# Reading an antibody interface on RsfS

On ribosomal silencing factor RsfS from Alphaproteobacteria, this antibody Fv covers a set of strands bearing hydrophobic and acidic side chains, a short helix, and the loops around them. All structures and binding effects here are computed, and none has been tested experimentally.

Target: MIPPSSTLADRVYAFLDENKALDIVKIDLEGKSAFADAMIVANGTSGRFVKNLADKLKEFFHKNGYTDIHIEGTTTCDWVLVDGHDVIVHLFRPEIRELYNLEKMWSADFKHVSEA

Starting design: VH: QVQLQESGPGLVQPSQSLSITCTVSGFSLLKYEVHWVRQSPGKGLEWLGVIDLFENARYNAAFISRLSISKDNSKSQVFFKMNSLQTNDTAIYFCVRQSLETGGLEYWGQGTLVTVSA VL: DVLMTQTPLSLPVSLGDQASISCRSSQTAPEIDGKSLLEWYLQKPGQSPKLLIYKASNRASGVPDRFSGSGSGTDFTLKISRVEAADLGVYYCFQIDRGQHTFGGGTKLEIK

Here is the predicted structure of the unmutated complex.
């Protein structure tokens, strides 16, 4: 039986997918954070796309009742953090995600993840 | 306010191991990577390695055989361990957070001096 | 291994002079949007290094426009059009390269 309700993390994942973010990964933060439920990592194809996606995501969080959203990294848009309290979102250019070798960084220590 | 603070032993004998703890505040280790840099009179600044969001470390190739970096997200601590110290490892050791706005190393700890002497 | 060579090691100047510092890498710097992942830092005595330039030519916030960075591939230059006393210290280039980051050996800018 699939869980009966969507979480904020599930809604953020769906929002990113609907807005054409790529390579979306959701990580359960149980045991890693007292406040955040999940981390989501995704790519945008250009700096402009990443910027627009971050702005839309901030609005999305506001519509879900979160009004104190921090965004960092928009000067370059190489790596943008959108801190939604319960859900931490990292947006990357693919080149930056590859440069930091992040695609090889999913270890056995992280909880079960889902993919688009 | 973003702060990083190193705590190390001060004095180490040759061939022994060095352990330094970096305690961070004002940010979460789930949101930012932490780098290690040292500074010595002979070589200036040297990048040593980084611990990423996912607890994987990357190291300067010259140090990879004797350096281990790890962290505990819940304690807001990063751990630096280097084995087989020699006198030329005498340096000030820093933990450093990058700025996501520039990608540059903009948030430095005060540094901890480690002297390696017989 | 990436080797970063800075020249000169020491650069004596008079105030108001132009200064030019070279950084040469043994390996081509990675690029994002045509900009090399190379940075310049200034360290004054008793202080931590301060970012001056990122992506080879972008000035960090608060850095005066008399500082300019240029170059691509393996050869990079930092220029200071009119040296002021506040500019004295040690300059480092820093290359970001797939999981590896490398500082140059430093250039000390000092008064003649």
């Amino acid at each position: 039986m699939i869980p009966p309700s969507s979480t904020l993390a599930d809604r953020v994942y769906a929002f990113l997918d609907e807005n054409k973010a790529l390579d979306i990964v959701k990580i359960d933060l149980e045991g890693k954070s007292a406040f955040a439920d999940a981390m989501i990592v995704a790519n945008g194809t250009s700096g402009r796309f990443v910027k627009n996606l971050a702005d839309k995501l901030k609005e999305f969080f506001h519509k879900n009742g979160y009004t104190d959203i921090h965004i960092e990294g928009t000067t370059t848009c190489d790596w943008v953090l959108v801190d939604g309290h319960d859900v931490i979102v990292h947006l990357f250019r693919p080149e930056i995600r590859e440069l930091y070798n992040l695609e090889k960084m999913w270890s056995a220590d992280f909880k079960h993840v889902s993919e688009a | 306010q973003v702060q990083l603070q190193e705590s190390g032993p001060g004095l180490v004998q040759p061939s022994q191991s060095l352990s330094i703890t970096c305690t961070v505040s004002g940010f979460s280790l789930l949101k930012y990577e932490v780098h290690w840099v040292r500074q010595s009179p002979g070589k200036g600044l040297e990048w040593l390695g980084v611990i990423d969001l996912f607890e994987n470390a990357r190291y300067n190739a010259a140090f990879i055989s004797r350096l281990s970096i790890s962290k505990d997200n819940s304690k807001s601590q990063v751990f630096f361990k280097m084995n087989s110290l020699q006198t030329n490892d005498t340096a000030i050791y820093f933990c450093v957070r990058q700025s996501l706005e520039t990608g540059g190393l903009e948030y430095w700890g005060q540094g901890t001096l480690v002297t390696v002497s017989a | 291994d990436v080797l970063m060579t800075q020249t000169p090691l020491s650069l004596p100047v008079s105030l108001g002079d132009q200064a030019s510092i070279s950084c040469r890498s043994s390996q081509t710097a990675p690029e994002i949007d045509g900009k090399s992942l190379l940075e310049w830092y200034l360290q004054k005595p008793g202080q931590s290094p301060k970012l001056l330039i990122y992506k080879a030519s972008n000035r960090a916030s608060g850095v005066p426009d008399r500082f300019s960075g240029s170059g691509s591939g393996t050869d990079f230059t930092l220029k200071i059009s009119r040296v002021e006393a506040a500019d004295l210290g040690v300059y480092y280039c820093f290359q970001i390269d797939r999981g590896q980051h490398t500082f140059g050996g430093g250039t000390k800018l000092e008064i003649k």

Binder residues carry VH or VL, and residues without a chain label belong to RsfS. Numbering runs sequentially along each chain. Each round is compared with the reference, the best design so far, and its changes carry forward only where stated.

## The helix and its neighboring loop

Weaker or stronger: the binder with VH G103L?

Prediction: Stronger. Glycine at this CDR-H3 position makes no lasting contact, whereas leucine lies against W79 and the target helix's I96 and Y100. Covering this hydrophobic patch probably outweighs the loss of a backbone hydrogen bond from VH E101 to T76. This becomes the reference.

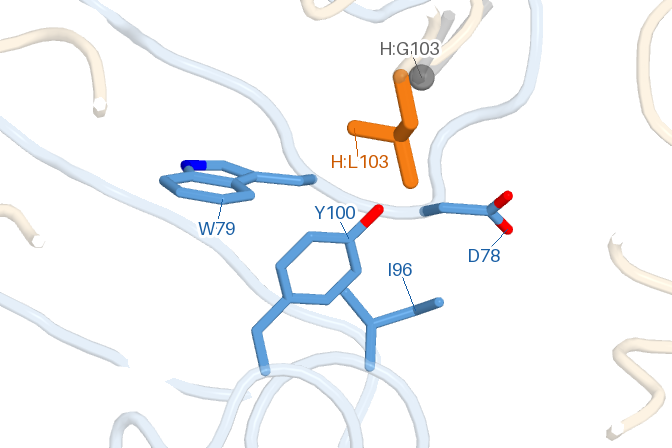
VH G103L, with the old side chain gray, the new one orange, and target W79, I96 and Y100 blue. The close-ups each come from a single predicted structure, whose polar contacts are dashed; a bond that most other predictions lack is treated as absent in the text.

What would you expect from VH N56Q?

Prediction: Weaker binding, likely. In CDR-H2, both amides hydrogen-bond to the backbone of K104, and VH F54 even gains contact with F110. The contacts do not explain the decline.

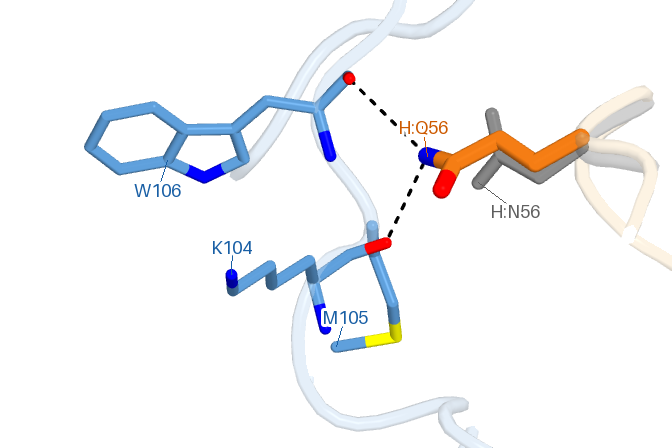
VH N56Q beside target K104, M105 and W106.

If the binder carried VL I32L/L37F, would binding get stronger?

Prediction: Yes, it would. In CDR-L1, VL L32 keeps isoleucine's contacts with target E95 and I96 and adds R93. VL F37 spans target I96 and L99, where leucine reached only L99. Nearby, VL I96 settles against L99 and Y100. Fuller coverage of the helix plausibly explains the gain, though neither change can be credited alone. Both join the reference.

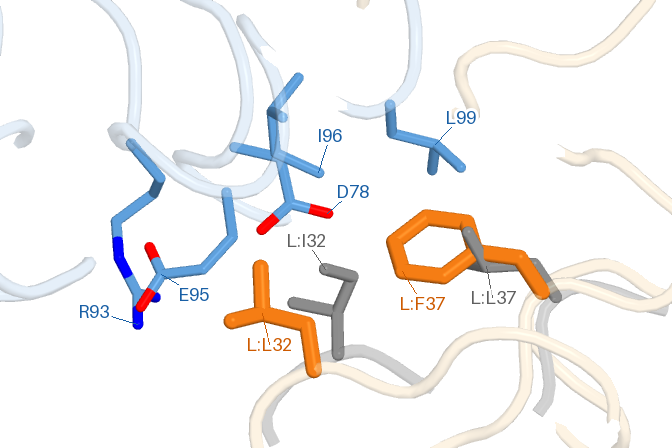
VL I32L/L37F near target R93, E95, I96 and L99.

Would VL I96L/D97E bind more weakly than the reference, or more strongly?

Prediction: Probably neither. In CDR-L3, leucine keeps contact with L99 but lets go of Y100, apparently at little cost. Either acid at VL 97 only grazes L99.

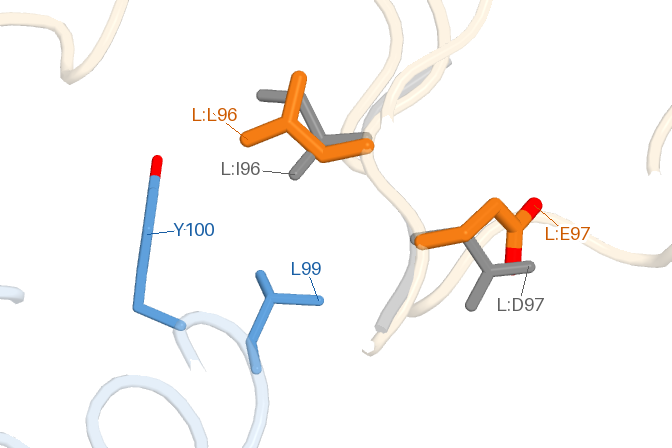
VL I96L/D97E beside target L99 and Y100.

## Acidic side chains and exposed backbone

Is VH Y32R/VL K55R a stronger binder than the reference?

Prediction: No, weaker. In CDR-H1, tyrosine hydrogen-bonds to E72 and rests against E72 and L81. Arginine trades this for a salt bridge to E72, while VH R97 loses its own bridge and VH E101 its packing there. In CDR-L2, either residue at VL 55 pairs with D78. The new bridge seems merely to displace an existing one.

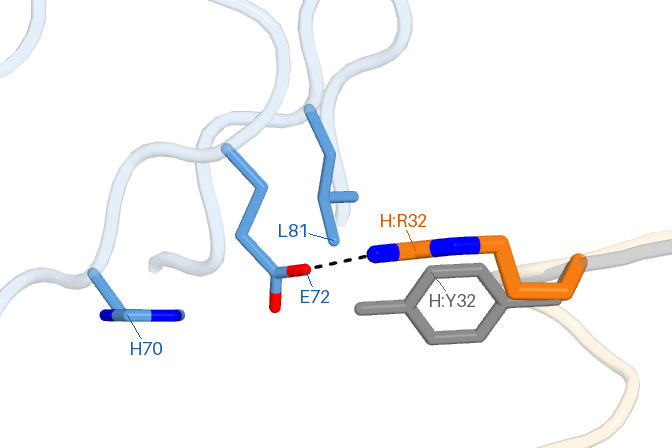
VH Y32R near target H70, E72 and L81.

Weaker or stronger: the binder with VH N56E/VL R98L?

Prediction: Weaker. Glutamate loses asparagine's bond to the K104 backbone. In CDR-L3, VL R98 hydrogen-bonds to N101 and the E98 backbone and pairs with E103, whereas leucine only leans on E98. The salt bridge from VH E55 to K32 also goes. Either change could be responsible.

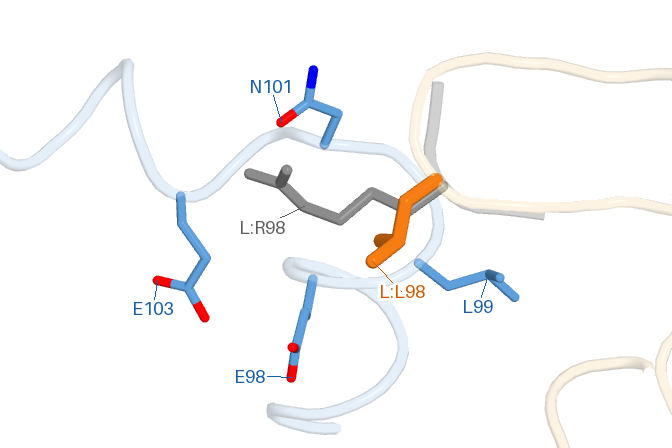
VL R98L near target E98, N101 and E103.

What would you expect if VH N56Q were tried again on the present reference?

Prediction: Weaker binding, likely. This time glutamine loses the K104 bond, and VH L30 parts from W106. Since glutamine fares worse with or without that bond, the shorter asparagine may simply fit better.

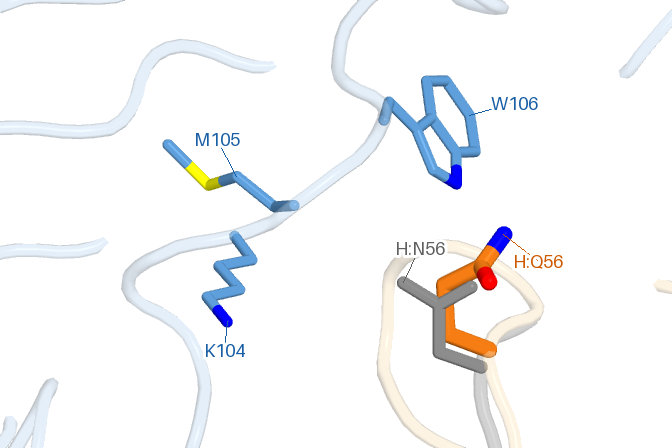
VH N56Q with target K104, M105 and W106.

## Around the binder's phenylalanines

If the binder carried VH F54L, would binding get stronger?

Prediction: No, it would stay about the same. This CDR-H2 phenylalanine contacts I27, M39, V41, L102, M105 and W106. Leucine retains I27, M39 and M105, and other contacts with L102 and W106 fall away. VH L53 now meets M39 and M105, perhaps compensating on this hydrophobic surface.

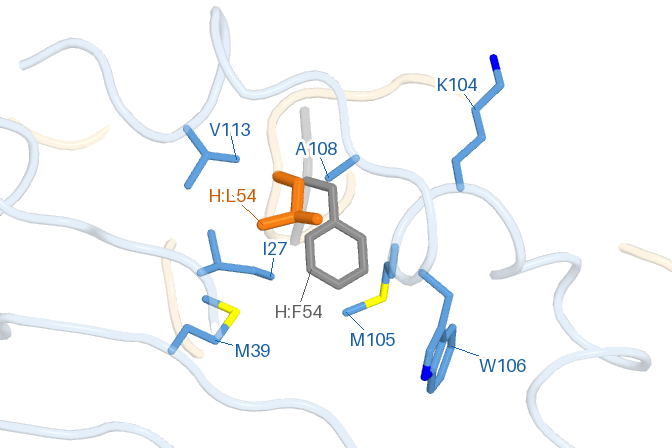
VH F54L among target I27, M39, M105 and W106.

Would VL F37Y/R98T bind more weakly than the reference, or more strongly?

Prediction: More weakly, most likely. Tyrosine preserves the ring's packing and adds a hydrogen bond to D78. Threonine, however, only brushes the helix and loses arginine's polar network. VH L103 also parts from target I96, and VH E55 from K32. Removing arginine is a plausible cause, but it is not tested alone.

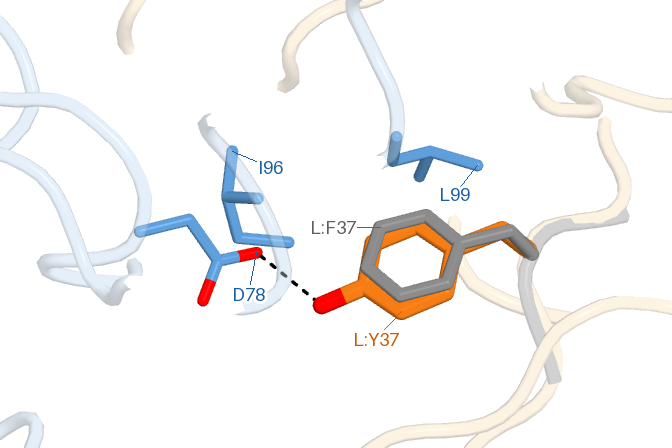
VL F37Y beside target D78, I96 and L99.

## The strands and their adjoining loops

Is VH L100P/E101S a stronger binder than the reference?

Prediction: No, far weaker. In CDR-H3, proline still touches E72 and W79 but loses leucine's L81 contact and backbone hydrogen bond to E72, as might be expected of a residue with no backbone NH. Glutamate hydrogen-bonds to the backbone of G73, T74 and T75 and to the T75 side chain, and serine keeps none of this. Both losses may contribute.

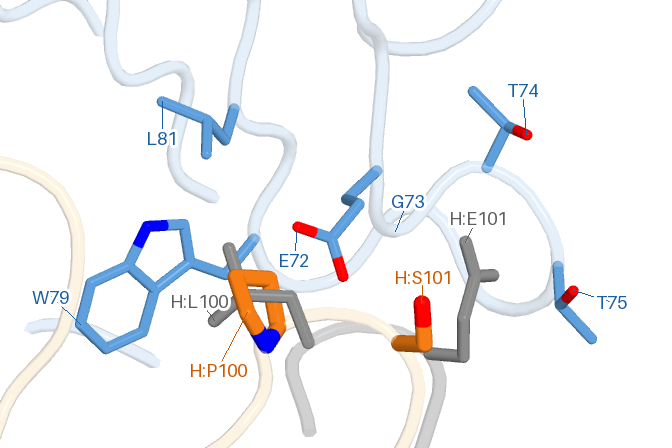
VH L100P/E101S near target E72, G73, T74, T75 and W79.

Weaker or stronger: the binder with VH L30P/E55D?

Prediction: Weaker. In CDR-H1, proline keeps the L29 contact and the backbone bond to H90 but gives up M39, I88 and W106. In CDR-H2, aspartate loses glutamate's salt bridge to K32 and its contact with W106. Both replacements may lack the necessary reach.

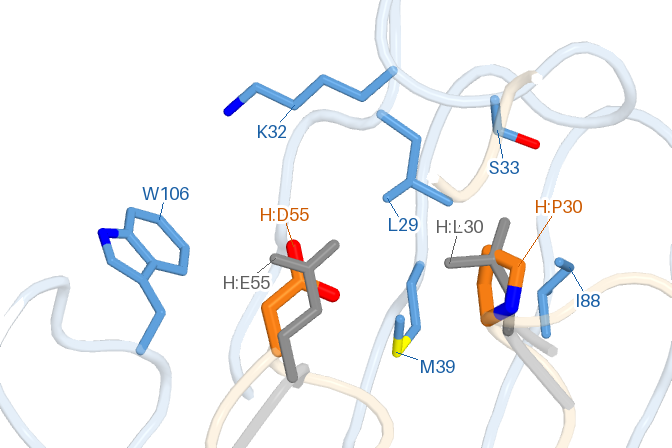
VH L30P/E55D near target L29, K32, M39, I88 and W106.

## The helix face around L99 and Y100

What would you expect from VH L103T/VL R98L?

Prediction: Far weaker binding, likely. Threonine hydrogen-bonds to Y100 but gives up leucine's packing against target W79, I96 and Y100. The polar network of VL R98 disappears too, so the pair probably loosens two holds on the same region.

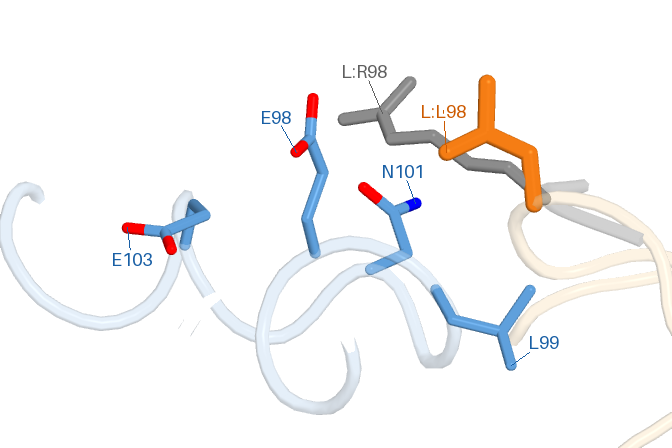
VL R98L with target E98, L99, N101 and E103.

If the binder carried VL I96T, would binding get stronger?

Prediction: No, it would stay about the same. Threonine, branched like isoleucine, still rests against L99 and Y100. The site appears to tolerate some polarity.

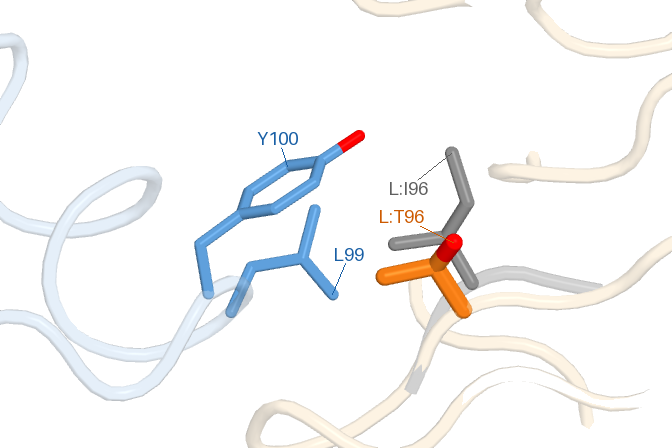
VL I96T beside target L99 and Y100.

Would VL I96Y bind more weakly than the reference, or more strongly?

Prediction: More weakly, most likely. Tyrosine also touches L99 and Y100, so the contacts offer no explanation. With leucine and threonine tolerated, the ring's bulk is a possible cause.

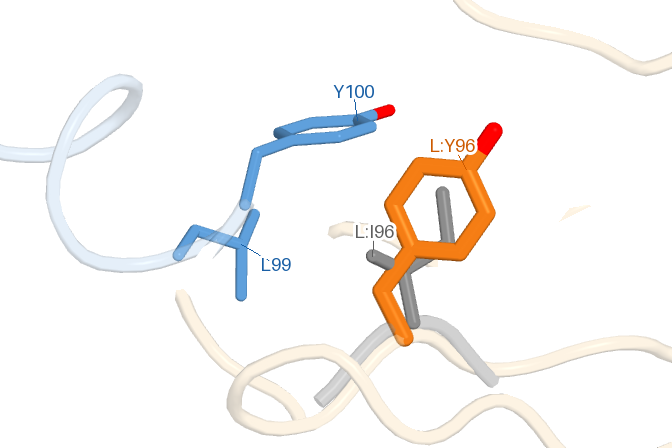
VL I96Y beside target L99 and Y100.

## Polar contacts on the loops and at E72

Is VL Y54F/R98K a stronger binder than the reference?

Prediction: No, equivalent. In the framework, phenylalanine lies against T76, which tyrosine only skims. Lysine exchanges arginine's network for a backbone-to-backbone hydrogen bond with L99. Positive charge may therefore matter more at VL 98 than those particular bonds, unless the phenylalanine offsets a loss.

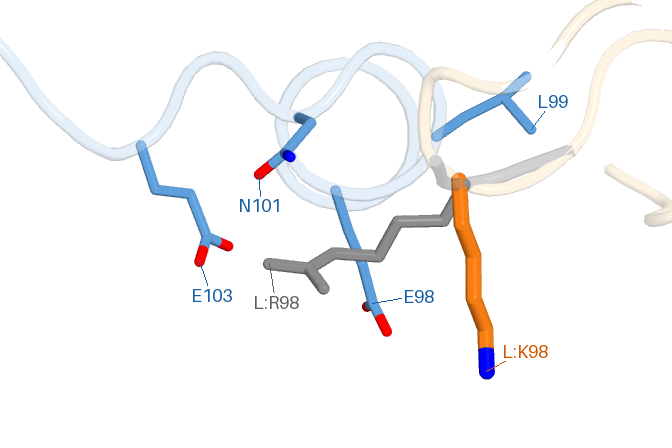
VL R98K near target E98, L99, N101 and E103.

Weaker or stronger: the binder with VH E101D/VL L32V?

Prediction: Neither. Aspartate preserves the hydrogen bonds to G73, T74 and T75, suggesting that either carboxylate suits this loop. Valine loses R93 but keeps target E95 and I96. Elsewhere, VL F37 gains Y100 while some VH packing slips.

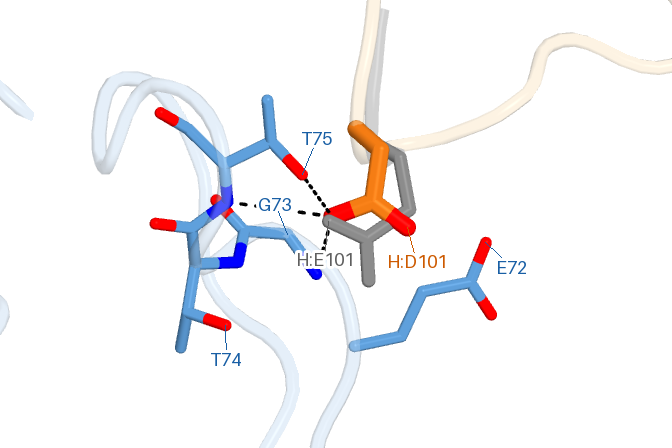
VH E101D near target E72, G73, T74 and T75.

What would you expect from VH Y32H?

Prediction: Roughly unchanged binding. Histidine keeps the hydrogen bond to E72 without tyrosine's packing against E72 and L81. Unlike arginine, it leaves the VH R97 salt bridge intact, which may be why it is tolerated.

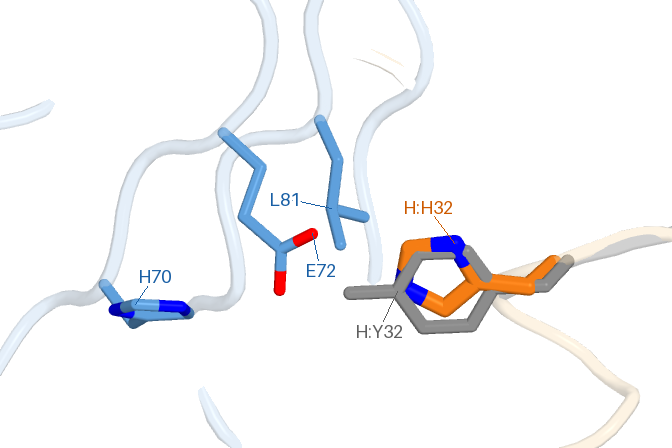
VH Y32H near target H70, E72 and L81.

## The whole interface

The best design carries VH G103L and VL I32L/L37F. It is predicted to bind far better than the start, with a confidently modeled interface.

Final design: VH: QVQLQESGPGLVQPSQSLSITCTVSGFSLLKYEVHWVRQSPGKGLEWLGVIDLFENARYNAAFISRLSISKDNSKSQVFFKMNSLQTNDTAIYFCVRQSLETLGLEYWGQGTLVTVSA VL: DVLMTQTPLSLPVSLGDQASISCRSSQTAPELDGKSFLEWYLQKPGQSPKLLIYKASNRASGVPDRFSGSGSGTDFTLKISRVEAADLGVYYCFQIDRGQHTFGGGTKLEIK

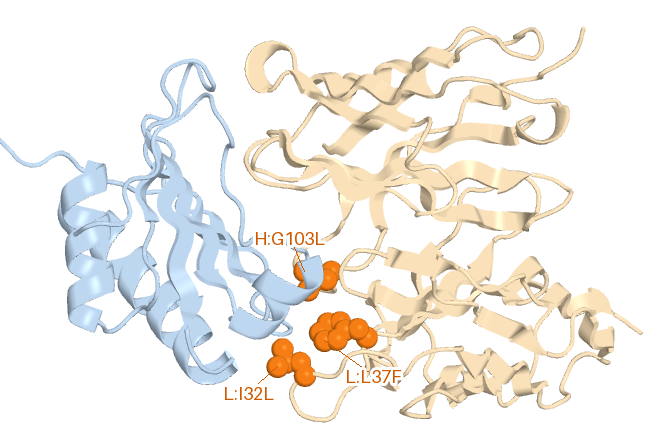
The final complex, with RsfS pale blue, the binder pale orange, and side chains that differ from the start as orange spheres.

What does RsfS want from a binder? The predictions favor hydrophobic cover over W79 and the helix: leucine at VH 103, and phenylalanine at VL 37 alongside an aliphatic residue at VL 32. Around M39, they favor leucine at VH 30 and accept phenylalanine or leucine at VH 54.

For the polar surface, they favor a carboxylate at VH 101 beside VH L100 and its backbone bond, glutamate at VH 55, asparagine at VH 56, and a positive residue at VL 98. E72 suits tyrosine or histidine at VH 32 together with VH R97. Several of these preferences rest on paired changes and are correspondingly less certain.

The predictions argue against tyrosine at VL 96 and longer side chains at VH 56. With the same caution about pairs, they also disfavor proline at VH 30 or VH 100, small hydroxyl side chains at VH 101 or VH 103, and a second arginine competing for E72.